The starting design is an antibody Fv, with a heavy chain (HC) and a light chain (LC), set against a mostly helical face of holo-[acyl-carrier-protein] synthase from Alphaproteobacteria.

Target: MILGIGTDICDIRRIEESIEKHGERFLDKIYTPRERNYCDPKSGPATYYAKRWAAKEAVAKALAGARTKSLSWQDVEVSNDPSGRPSIVLHRGALKRMNSIMPSGFSGNIHLSLTDDYPYAQAFAVFEAVKLHSP

Starting design: VH: QVQLKESGPGLVQPSQTLSLTCTVSGFSSPGGRVNWVRQATGRGLEWMGGVYGDGDAAYNSALKSRLTITRDTSKSQVFLKMHSLQSEDTATYYCARLDSALYSDEERRRAWGQGTTVTVSS VL: DIQMTQSPASLSASLGETVTIECRASEDIYGRLAWYQQKPGKSPQLLIYNAQFLVTGVPSRFSGSGSGTQYSLKINSLQSEDVASYFCQHSVSDIRTFGGGTKLELK

A model of the two together, with the target as the first chain:
């Protein structure tokens, strides 16, 4: 059953400007080391960082709506499966928030889709409760 | 264009304070961290600390009690001050930009100054 | 602070040999590792960033690999210009730590 949805649009140019002004300090505050390792070698890394910014915001909205901006940026981590498809890993406060919403006998799953069309990056997140039972 | 250049005294007496200047120009992200790294002859590289464009700094815990790194962004200068020098502080001192993933090839090739040798002797 | 242990401390090899230098971190660094080359009398130069990505202009005989706490630098078909000291360095936190270095010499 769906417990929440979230979306966000990130202006890639704001990410470009933040990188120009602050360098790696900006990136290391927002993104995990694993996200840095993925984005840094890409052509046009700002686009990939902007998609992850939008993803973090979209997930925060899906878990607790737009008013709850207390989640740490690094507690919502964008990862990729072996096929390259984006996925979400929750840590610390973000994981606790998901678990606090979860009905007994259910586990949380977050679906993520990312897109970009310069100068914008966009993310959609769907928060789902899935019944626990044997595979 | 892209440049890091160290300047300061070559010879300092024990117990005195070392003062070094790094002049920095031409980088595409001027607010990025400038680091001090030292190397004793025939030894490894030791990161001393670094300072961001906003003046926030991080230090090697072994040196923190006697080391201050500051910067003047209006003059494109970064400063190292280290108190209570000992003979073990004899080294070549480099200023460097270490966070290379955001740099052009020119910036990477010029990410380190040529170094300045400091001798601490009585 | 994350400690970086580099081995061997020195290495002798013949031209055309393949050599491997190891670097171990005291905790996971998530591939946030650089390799530097330092020729005698010169400043260090970046070879590899984010564990495996060669800087433009670095010969393809250099390669980096690893994950978690264990990383390596490999030089295929050693050339005379590869005689240098090599250092690893992490970039996971505000602190930077270099490995102890490896001095590579020709036999």
């Amino acid at each position: 059953m769906i417990l929440g949805i979230g979306t966000d649009i990130c202006d890639i140019r704001r990410i470009e400007e933040s990188i120009e002004k602050h360098g790696e300090r900006f990136l290391d505050k927002i993104y995990t080391p694993r996200e840095r390792n993925y984005c840094d070698p890409k052509s046009g890394p700002a686009t990939y960082y902007a998609k992850r910014w939008a993803a973090k915001e979209a997930v925060a909205k899906a878990l607790a709506g737009a008013r709850t901006k207390s989640l740490s940026w690094q507690d919502v981590e964008v990862s990729n499966d072996p096929s390259g498809r984006p996925s979400i890993v929750l840590h610390r406060g973000a994981l606790k928030r998901m678990n606090s919403i979860m009905p007994s006998g259910f586990s949380g799953n977050i679906h993520l889709s990312l897109t970009d069309d310069y100068p914008y990056a966009q993310a959609f997140a769907v928060f789902e409760a899935v019944k626990l039972h044997s595979p | 264009q892209v440049q890091l250049k160290e300047s300061g005294p070559g010879l300092v007496q024990p117990s005195q304070t070392l003062s070094l200047t790094c002049t920095v120009s031409g980088f595409s992200s001027p607010g990025g961290r400038v680091n001090w790294v030292r190397q004793a002859t025939g030894r490894g590289l030791e990161w001393m600390g670094g300072v961001y464009g906003d003046g926030d700094a991080a230090y090697n815990s072994a040196l923190k009690s006697r080391l201050t790194i500051t910067r003047d962004t209006s003059k494109s200068q970064v400063f190292l001050k280290m108190h209570s020098l000992q003979s073990e502080d004899t080294a070549t001192y480099y200023c460097a930009r270490l966070d290379s993933a955001l740099y052009s090839d020119e910036e990477r090739r010029r990410a380190w100054g040529q170094g300045t040798t400091v001798t601490v002797s009585s | 602070d994350i400690q970086m242990t580099q081995s061997p401390a020195s290495l002798s090899a013949s031209l055309g040999e393949t050599v491997t230098i190891e670097c171990r971190a005291s905790e996971d660094i998530y591939g946030r590792l650089a390799w530097y080359q330092q020729k005698p009398g010169k400043s260090p130069q970046l070879l590899i960033y984010n564990a495996q990505f060669l800087v433009t202009g670095v010969p393809s005989r250099f390669s980096g690999s690893g994950s978690g706490t264990q990383y390596s630098l490999k030089i295929n078909s050693l050339q005379s210009e590869d005689v240098a000291s090599y250092f690893c360095q992490h970039s996971v936190s505000d602190i930077r730590t270099f490995g102890g270095g490896t001095k590579l010499e020709l036999k």

All structures and outcomes here come from computation, and none was measured. Numbering runs sequentially along each chain, and residues without HC or LC belong to the target.

HC Y52 and HC D56 lie against R25, the aspartate forming a salt bridge. In CDR-H3, HC D99 sits near E24, HC A101 touches D40, and HC L102 covers I19, E24 and L27. The light chain meets the stretch from P33 to P41. Each candidate is built from, and compared with, the best design so far, called the reference.

## Candidate 1: charges on both chains

What follows from HC G32N/Y52E/A101R with LC R32D? HC G32 has no stable contact, HC Y52 touches R25, and HC A101 touches D40. LC R32 lies against P33 and R36 and forms a salt bridge with D40.

Predicted binding is much weaker, and the start remains the reference. The binder cannot be placed reliably. Losing both an aromatic contact and a salt bridge may contribute, but no swap can be singled out.

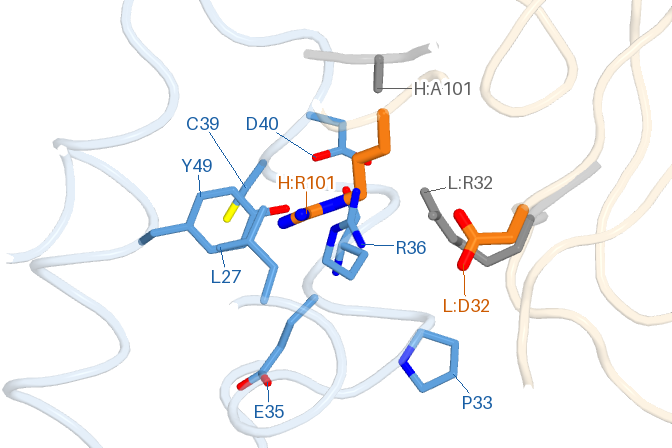
HC A101R and LC R32D overlaid on the earlier pose near R36 and D40, with old side chains gray, new ones orange and target residues blue. The close-ups each come from a single predicted structure, whose polar contacts are dashed; the description keeps to bonds found in a majority of the models.

## Candidate 2: aromatic rings

How does HC A101F with LC Y30Q fare? The alanine touches D40, while the tyrosine rests on P33 and R34.

The pair is superior by the score and becomes the reference. HC F101 only grazes I19, L27, R36 and D40, and LC Q30 keeps P33 alone. These contacts do not reveal which swap helps.

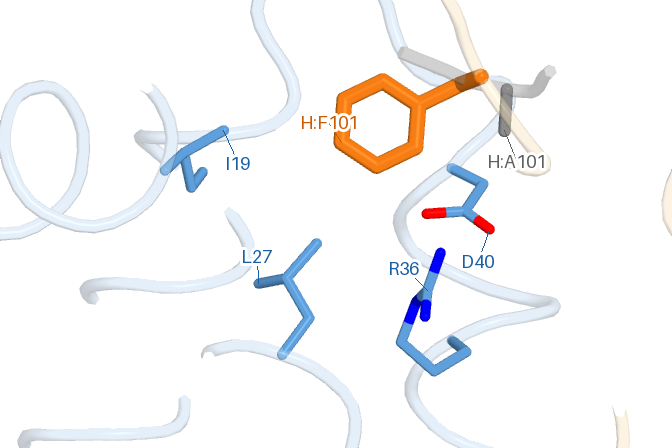
HC A101F among I19, L27, R36 and D40.

## Candidate 3: glycine in CDR-H2

What happens when HC Y52G removes the ring lying against R25?

The swap is predicted to destabilize the complex greatly and is dropped. No dependable pose emerges. An aromatic ring offers arginine a broad surface, so losing that support, perhaps along with some loop rigidity, is the likely cause.

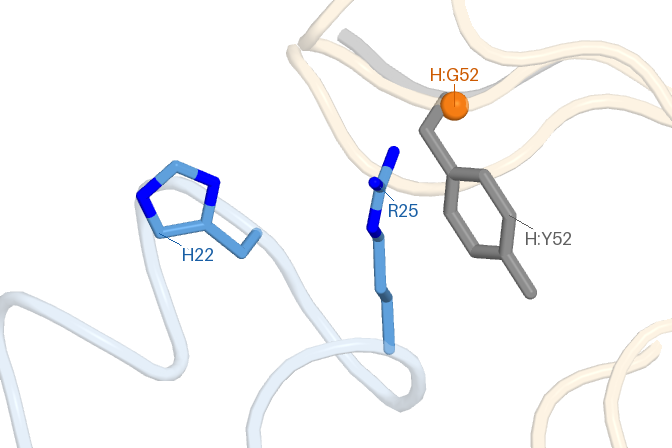
HC Y52G overlaid on the earlier pose beside H22 and R25.

## Candidate 4: an added hydroxyl

LC F53 rests on P41. What does LC F53Y change?

The predicted effect is positive, and the tyrosine is carried forward. Its ring still lies on P41, a common pairing for proline. No new hydrogen bond appears, so the contacts leave the gain unexplained, though a hydroxyl might suit a partly exposed edge.

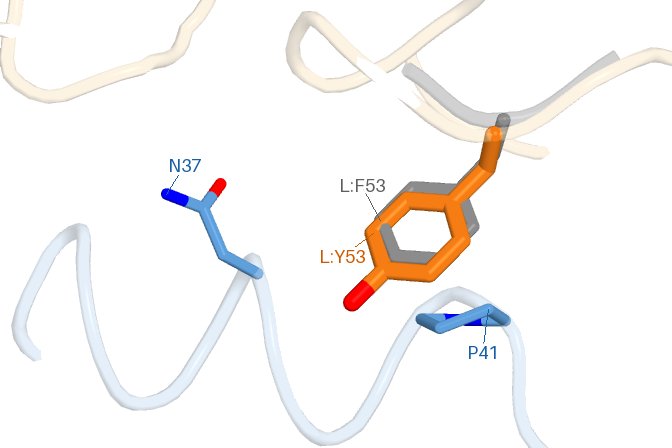
LC F53Y near N37 and P41.

## Candidate 5: the CDR-H1 backbone

What comes of HC G32P, where the glycine lightly brushes H22 and G23?

This candidate is inferior by the score, so glycine stays. The proline makes no lasting contact, and HC S100 loses its backbone and side-chain hydrogen bonds to E24. Proline's restricted backbone may disturb how the neighboring loops meet that glutamate.

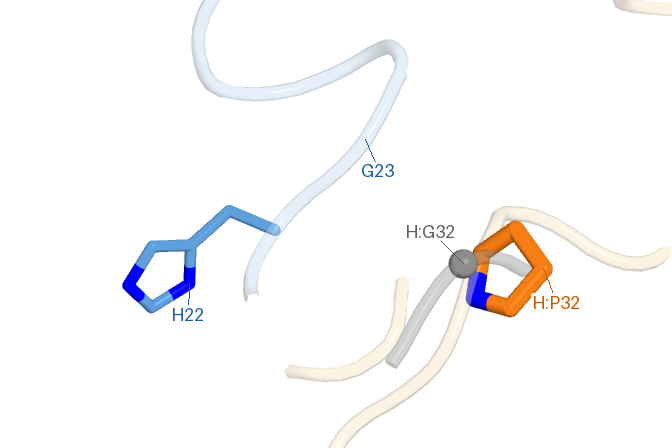
HC G32P beside H22 and G23.

## Candidate 6: a leucine and an arginine

How does the complex respond to HC L98F with LC R32N? The leucine just reaches E24. The arginine touches P33 and the like-charged R36, and now forms salt bridges with E24, D28 and D40.

The swaps are expected to reduce affinity sharply, and neither is kept. HC F98 has no stable contact, while LC N32 touches P33 and hydrogen-bonds to its backbone. The binder shifts, LC Q30 moves from P33 to R34, and HC S100 loses its bonds to E24. Removing a positive charge from among acidic residues is a plausible cause, though the phenylalanine may share the blame.

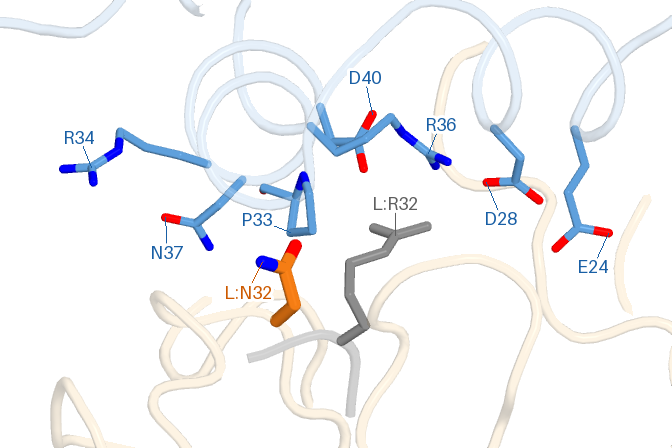
LC R32N with E24, D28, P33, R36 and D40.

## Candidate 7: serine in CDR-L2

LC N50 touches N37 and hydrogen-bonds to D40. What is the effect of shortening it with LC N50S?

Predicted binding is much stronger, making this the reference. The serine still touches N37 and now hydrogen-bonds to it in place of D40. Elsewhere, E24 gains a bond to the HC F101 backbone and loses its salt bridge with LC R32. A short hydroxyl side chain probably fits beside N37 more comfortably than the amide.

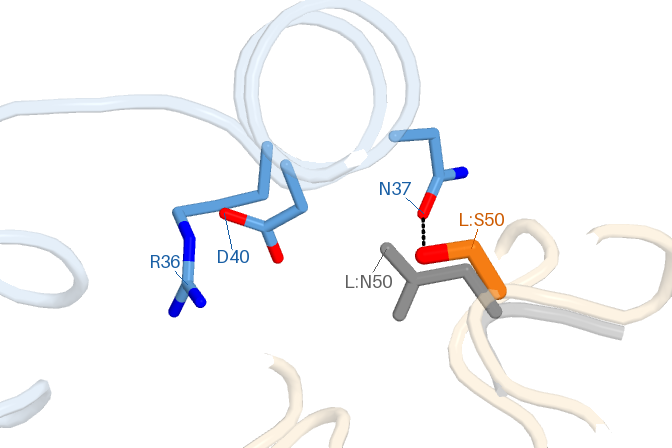
LC N50S near R36, N37 and D40.

## Candidate 8: size in CDR-H3

HC F101 now lies against L27, D40 and P45, with its backbone bonded to E24. What does the reversal HC F101A do?

Predicted binding is essentially unchanged, and the reference keeps phenylalanine. The alanine touches only D40, while hydrogen bonds to E20 and E24 are redistributed among heavy-chain residues. The ring appears dispensable. This hints that LC Y30Q supplies the gain in candidate 2, although the background has since changed.

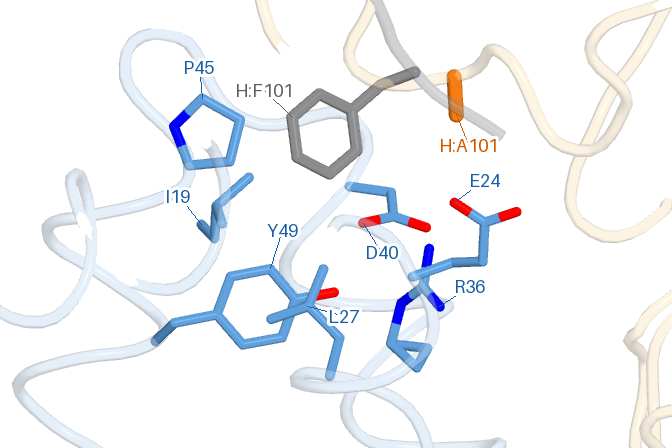
HC F101A with E24, L27, D40 and P45.

## Candidate 9: four loops at once

What results from HC S29L/Y52F/D99Q with LC V92I? In order, the old residues touch E20, R25, the like-charged E24 and, faintly, P33.

The predicted effect is negative, and the set is discarded. HC L29 loses E20, HC F52 and HC Q99 keep their partners, and LC I92 settles against P33. Relieving the charge repulsion is apparently not enough, even with a new salt bridge from LC D94 to R25. The lost E20 contact or tyrosine hydroxyl could matter, but neither is isolated.

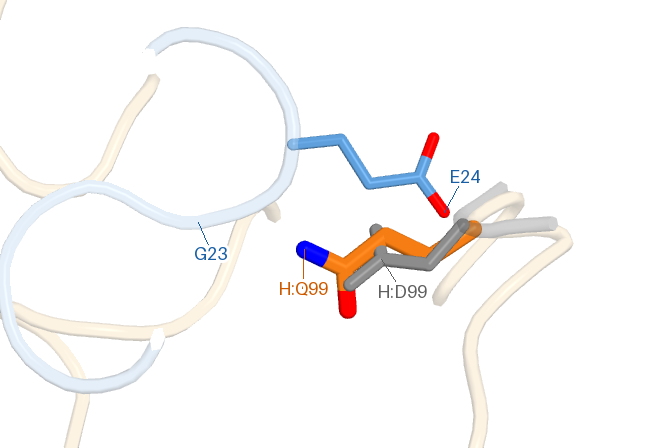
HC D99Q beside G23 and E24.

## Candidate 10: two asparagines

HC D99 sits against E24, and LC S50 hydrogen-bonds to N37. Where does HC D99N with LC S50N lead?

The result is far inferior by the score, and the reference stands. There is no trustworthy pose to inspect. Undoing the serine swap of candidate 7 is the likeliest explanation, though HC D99N may also contribute.

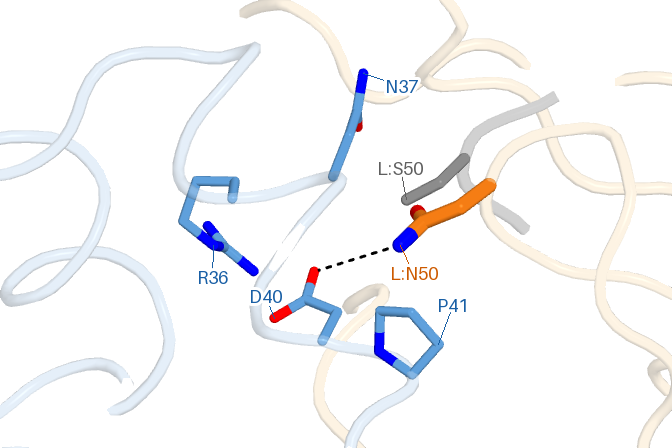
LC S50N near R36, N37, D40 and P41.

## Candidate 11: beside E20

Does HC S29P matter, given that the serine touches E20?

The predicted effect is about neutral, and serine is retained. The proline only skims E20. Backbone bonds from HC S100 and HC F101 to E24 disappear, while LC R96 gains a salt bridge to E24 and HC G31 a backbone bond to K21. These changes may roughly cancel.

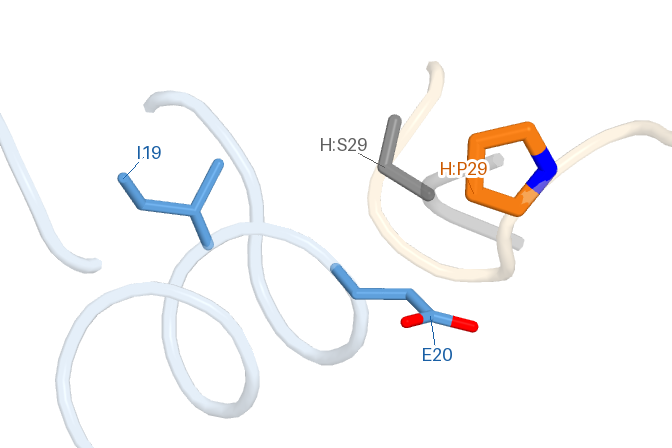
HC S29P next to I19 and E20.

## Candidate 12: the CDR-H3 backbone

HC S100 hydrogen-bonds to E24 through its backbone. How does HC S100P compare?

It is expected to reduce affinity and is set aside. The proline has no stable contact, and HC F101 also loses its bond to E24. Proline lacks a backbone NH to offer the carboxylate, a loss that new contacts, including a salt bridge from HC D99 to R36, seem not to offset.

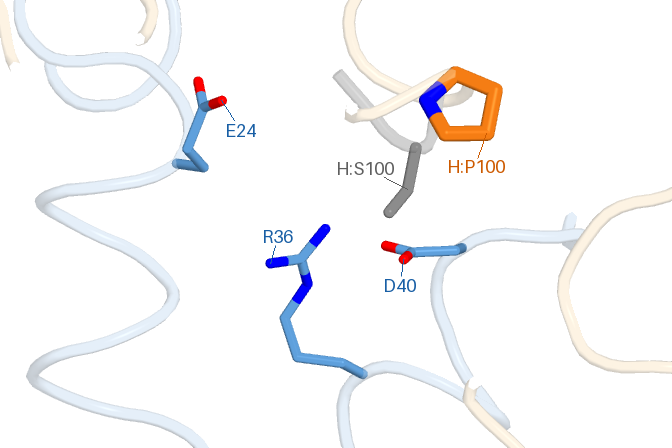
HC S100P with E24, R36 and D40.

## Candidate 13: glycine in CDR-L2

What if LC S50G removes the side chain that touches and hydrogen-bonds to N37?

Predicted binding is weaker, so serine stays. Glycine scarcely reaches N37, and the bond is gone. Taken with the asparagine results, this suggests that the position needs a well-placed hydroxyl as well as small size.

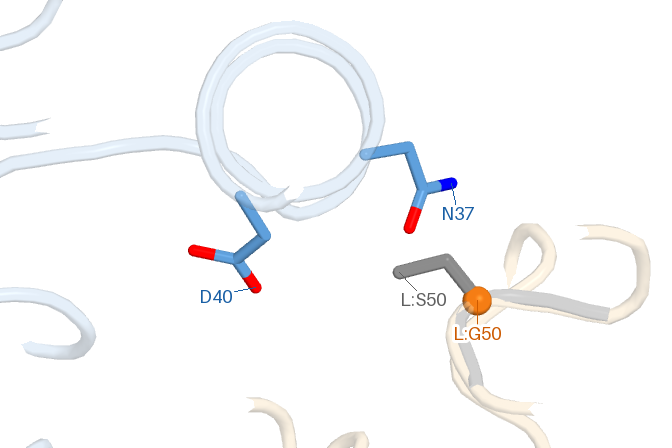
LC S50G near N37 and D40.

## Candidate 14: both first loops

What do HC P30T and LC Q30K do together? The proline rests on E20, while the glutamine touches P33 and bonds to N37 through its backbone.

They are predicted to destabilize the complex severely and are not adopted. HC T30 loses E20, and LC K30 keeps P33 without the N37 bond. The backbone bonds from HC S100 and HC F101 to E24 vanish too. A looser CDR-H1 or a lysine near the basic R34 and R36 could be responsible.

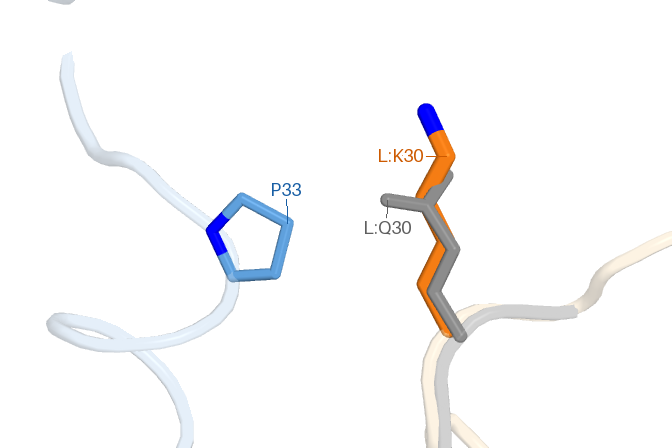
LC Q30K beside P33, with the old binder overlaid on the new pose.

## Candidate 15: both third loops

How does HC D99W/F101A/L102V with LC I95P turn out? HC D99 sits against the like-charged E24, and HC F101 touches L27, D40 and P45 while its backbone bonds to E24. Neither HC L102 nor LC I95 has a stable contact in the reference.

The combination is expected to enhance affinity and becomes the reference. Of the new residues, only HC A101 steadily touches the target, at E24. The HC S100 backbone switches from E24 to R36, the HC R33 backbone picks up E24, and HC S29 moves from E20 to I19. Less charge repulsion and resettled loops may explain the gain, but no single swap earns the credit.

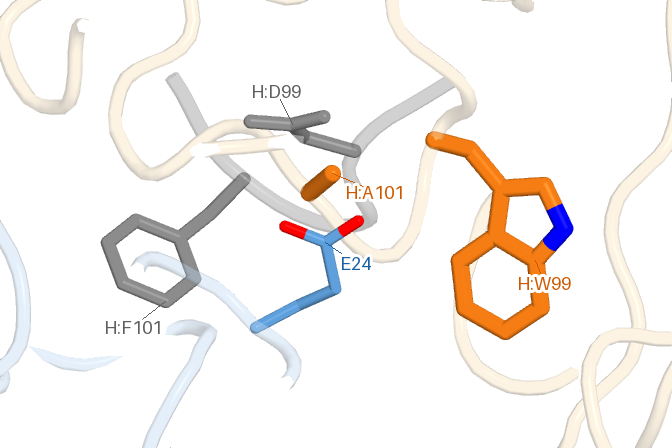
HC D99W/F101A near E24, with the old binder overlaid on the new pose.

## What the predictions favor

Candidate 15 is the best design overall, far superior to the start by the score and with a confidently modelled interface. It carries HC D99W/L102V and LC Y30Q/N50S/F53Y/I95P, with HC position 101 back at alanine.

Final design: VH: QVQLKESGPGLVQPSQTLSLTCTVSGFSSPGGRVNWVRQATGRGLEWMGGVYGDGDAAYNSALKSRLTITRDTSKSQVFLKMHSLQSEDTATYYCARLWSAVYSDEERRRAWGQGTTVTVSS VL: DIQMTQSPASLSASLGETVTIECRASEDIQGRLAWYQQKPGKSPQLLIYSAQYLVTGVPSRFSGSGSGTQYSLKINSLQSEDVASYFCQHSVSDPRTFGGGTKLELK

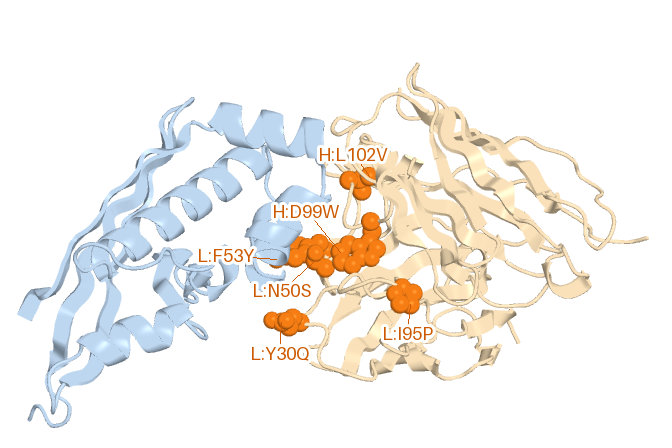
The final complex, with the target pale blue, the binder pale orange and side chains that differ from the start as orange spheres.

On the light chain, the predictions most clearly favor a small hydroxyl side chain, LC S50, bonded to N37, and a tyrosine, LC Y53, on P41. LC Q30 and LC R32 cover P33 and N37, though their support comes only from combined swaps.

On the heavy chain, they favor an aromatic HC Y52 against R25, flanked by the acidic HC D54 and HC D56. HC P30 and HC G31 hold E20, HC Y103 covers the hydrophobic I19 and L27, and a backbone hydrogen bond meets E24. Alanine suffices at HC position 101.

The predictions disfavor glycine at HC position 52, asparagine or glycine at LC position 50, and proline at HC positions 32 and 100. They also disfavor both combinations that replace LC R32, and the pairing of HC P30T with LC Q30K. Removing the negative charge of HC D99 is no guarantee of a predicted gain, since it accompanies one improvement and two setbacks.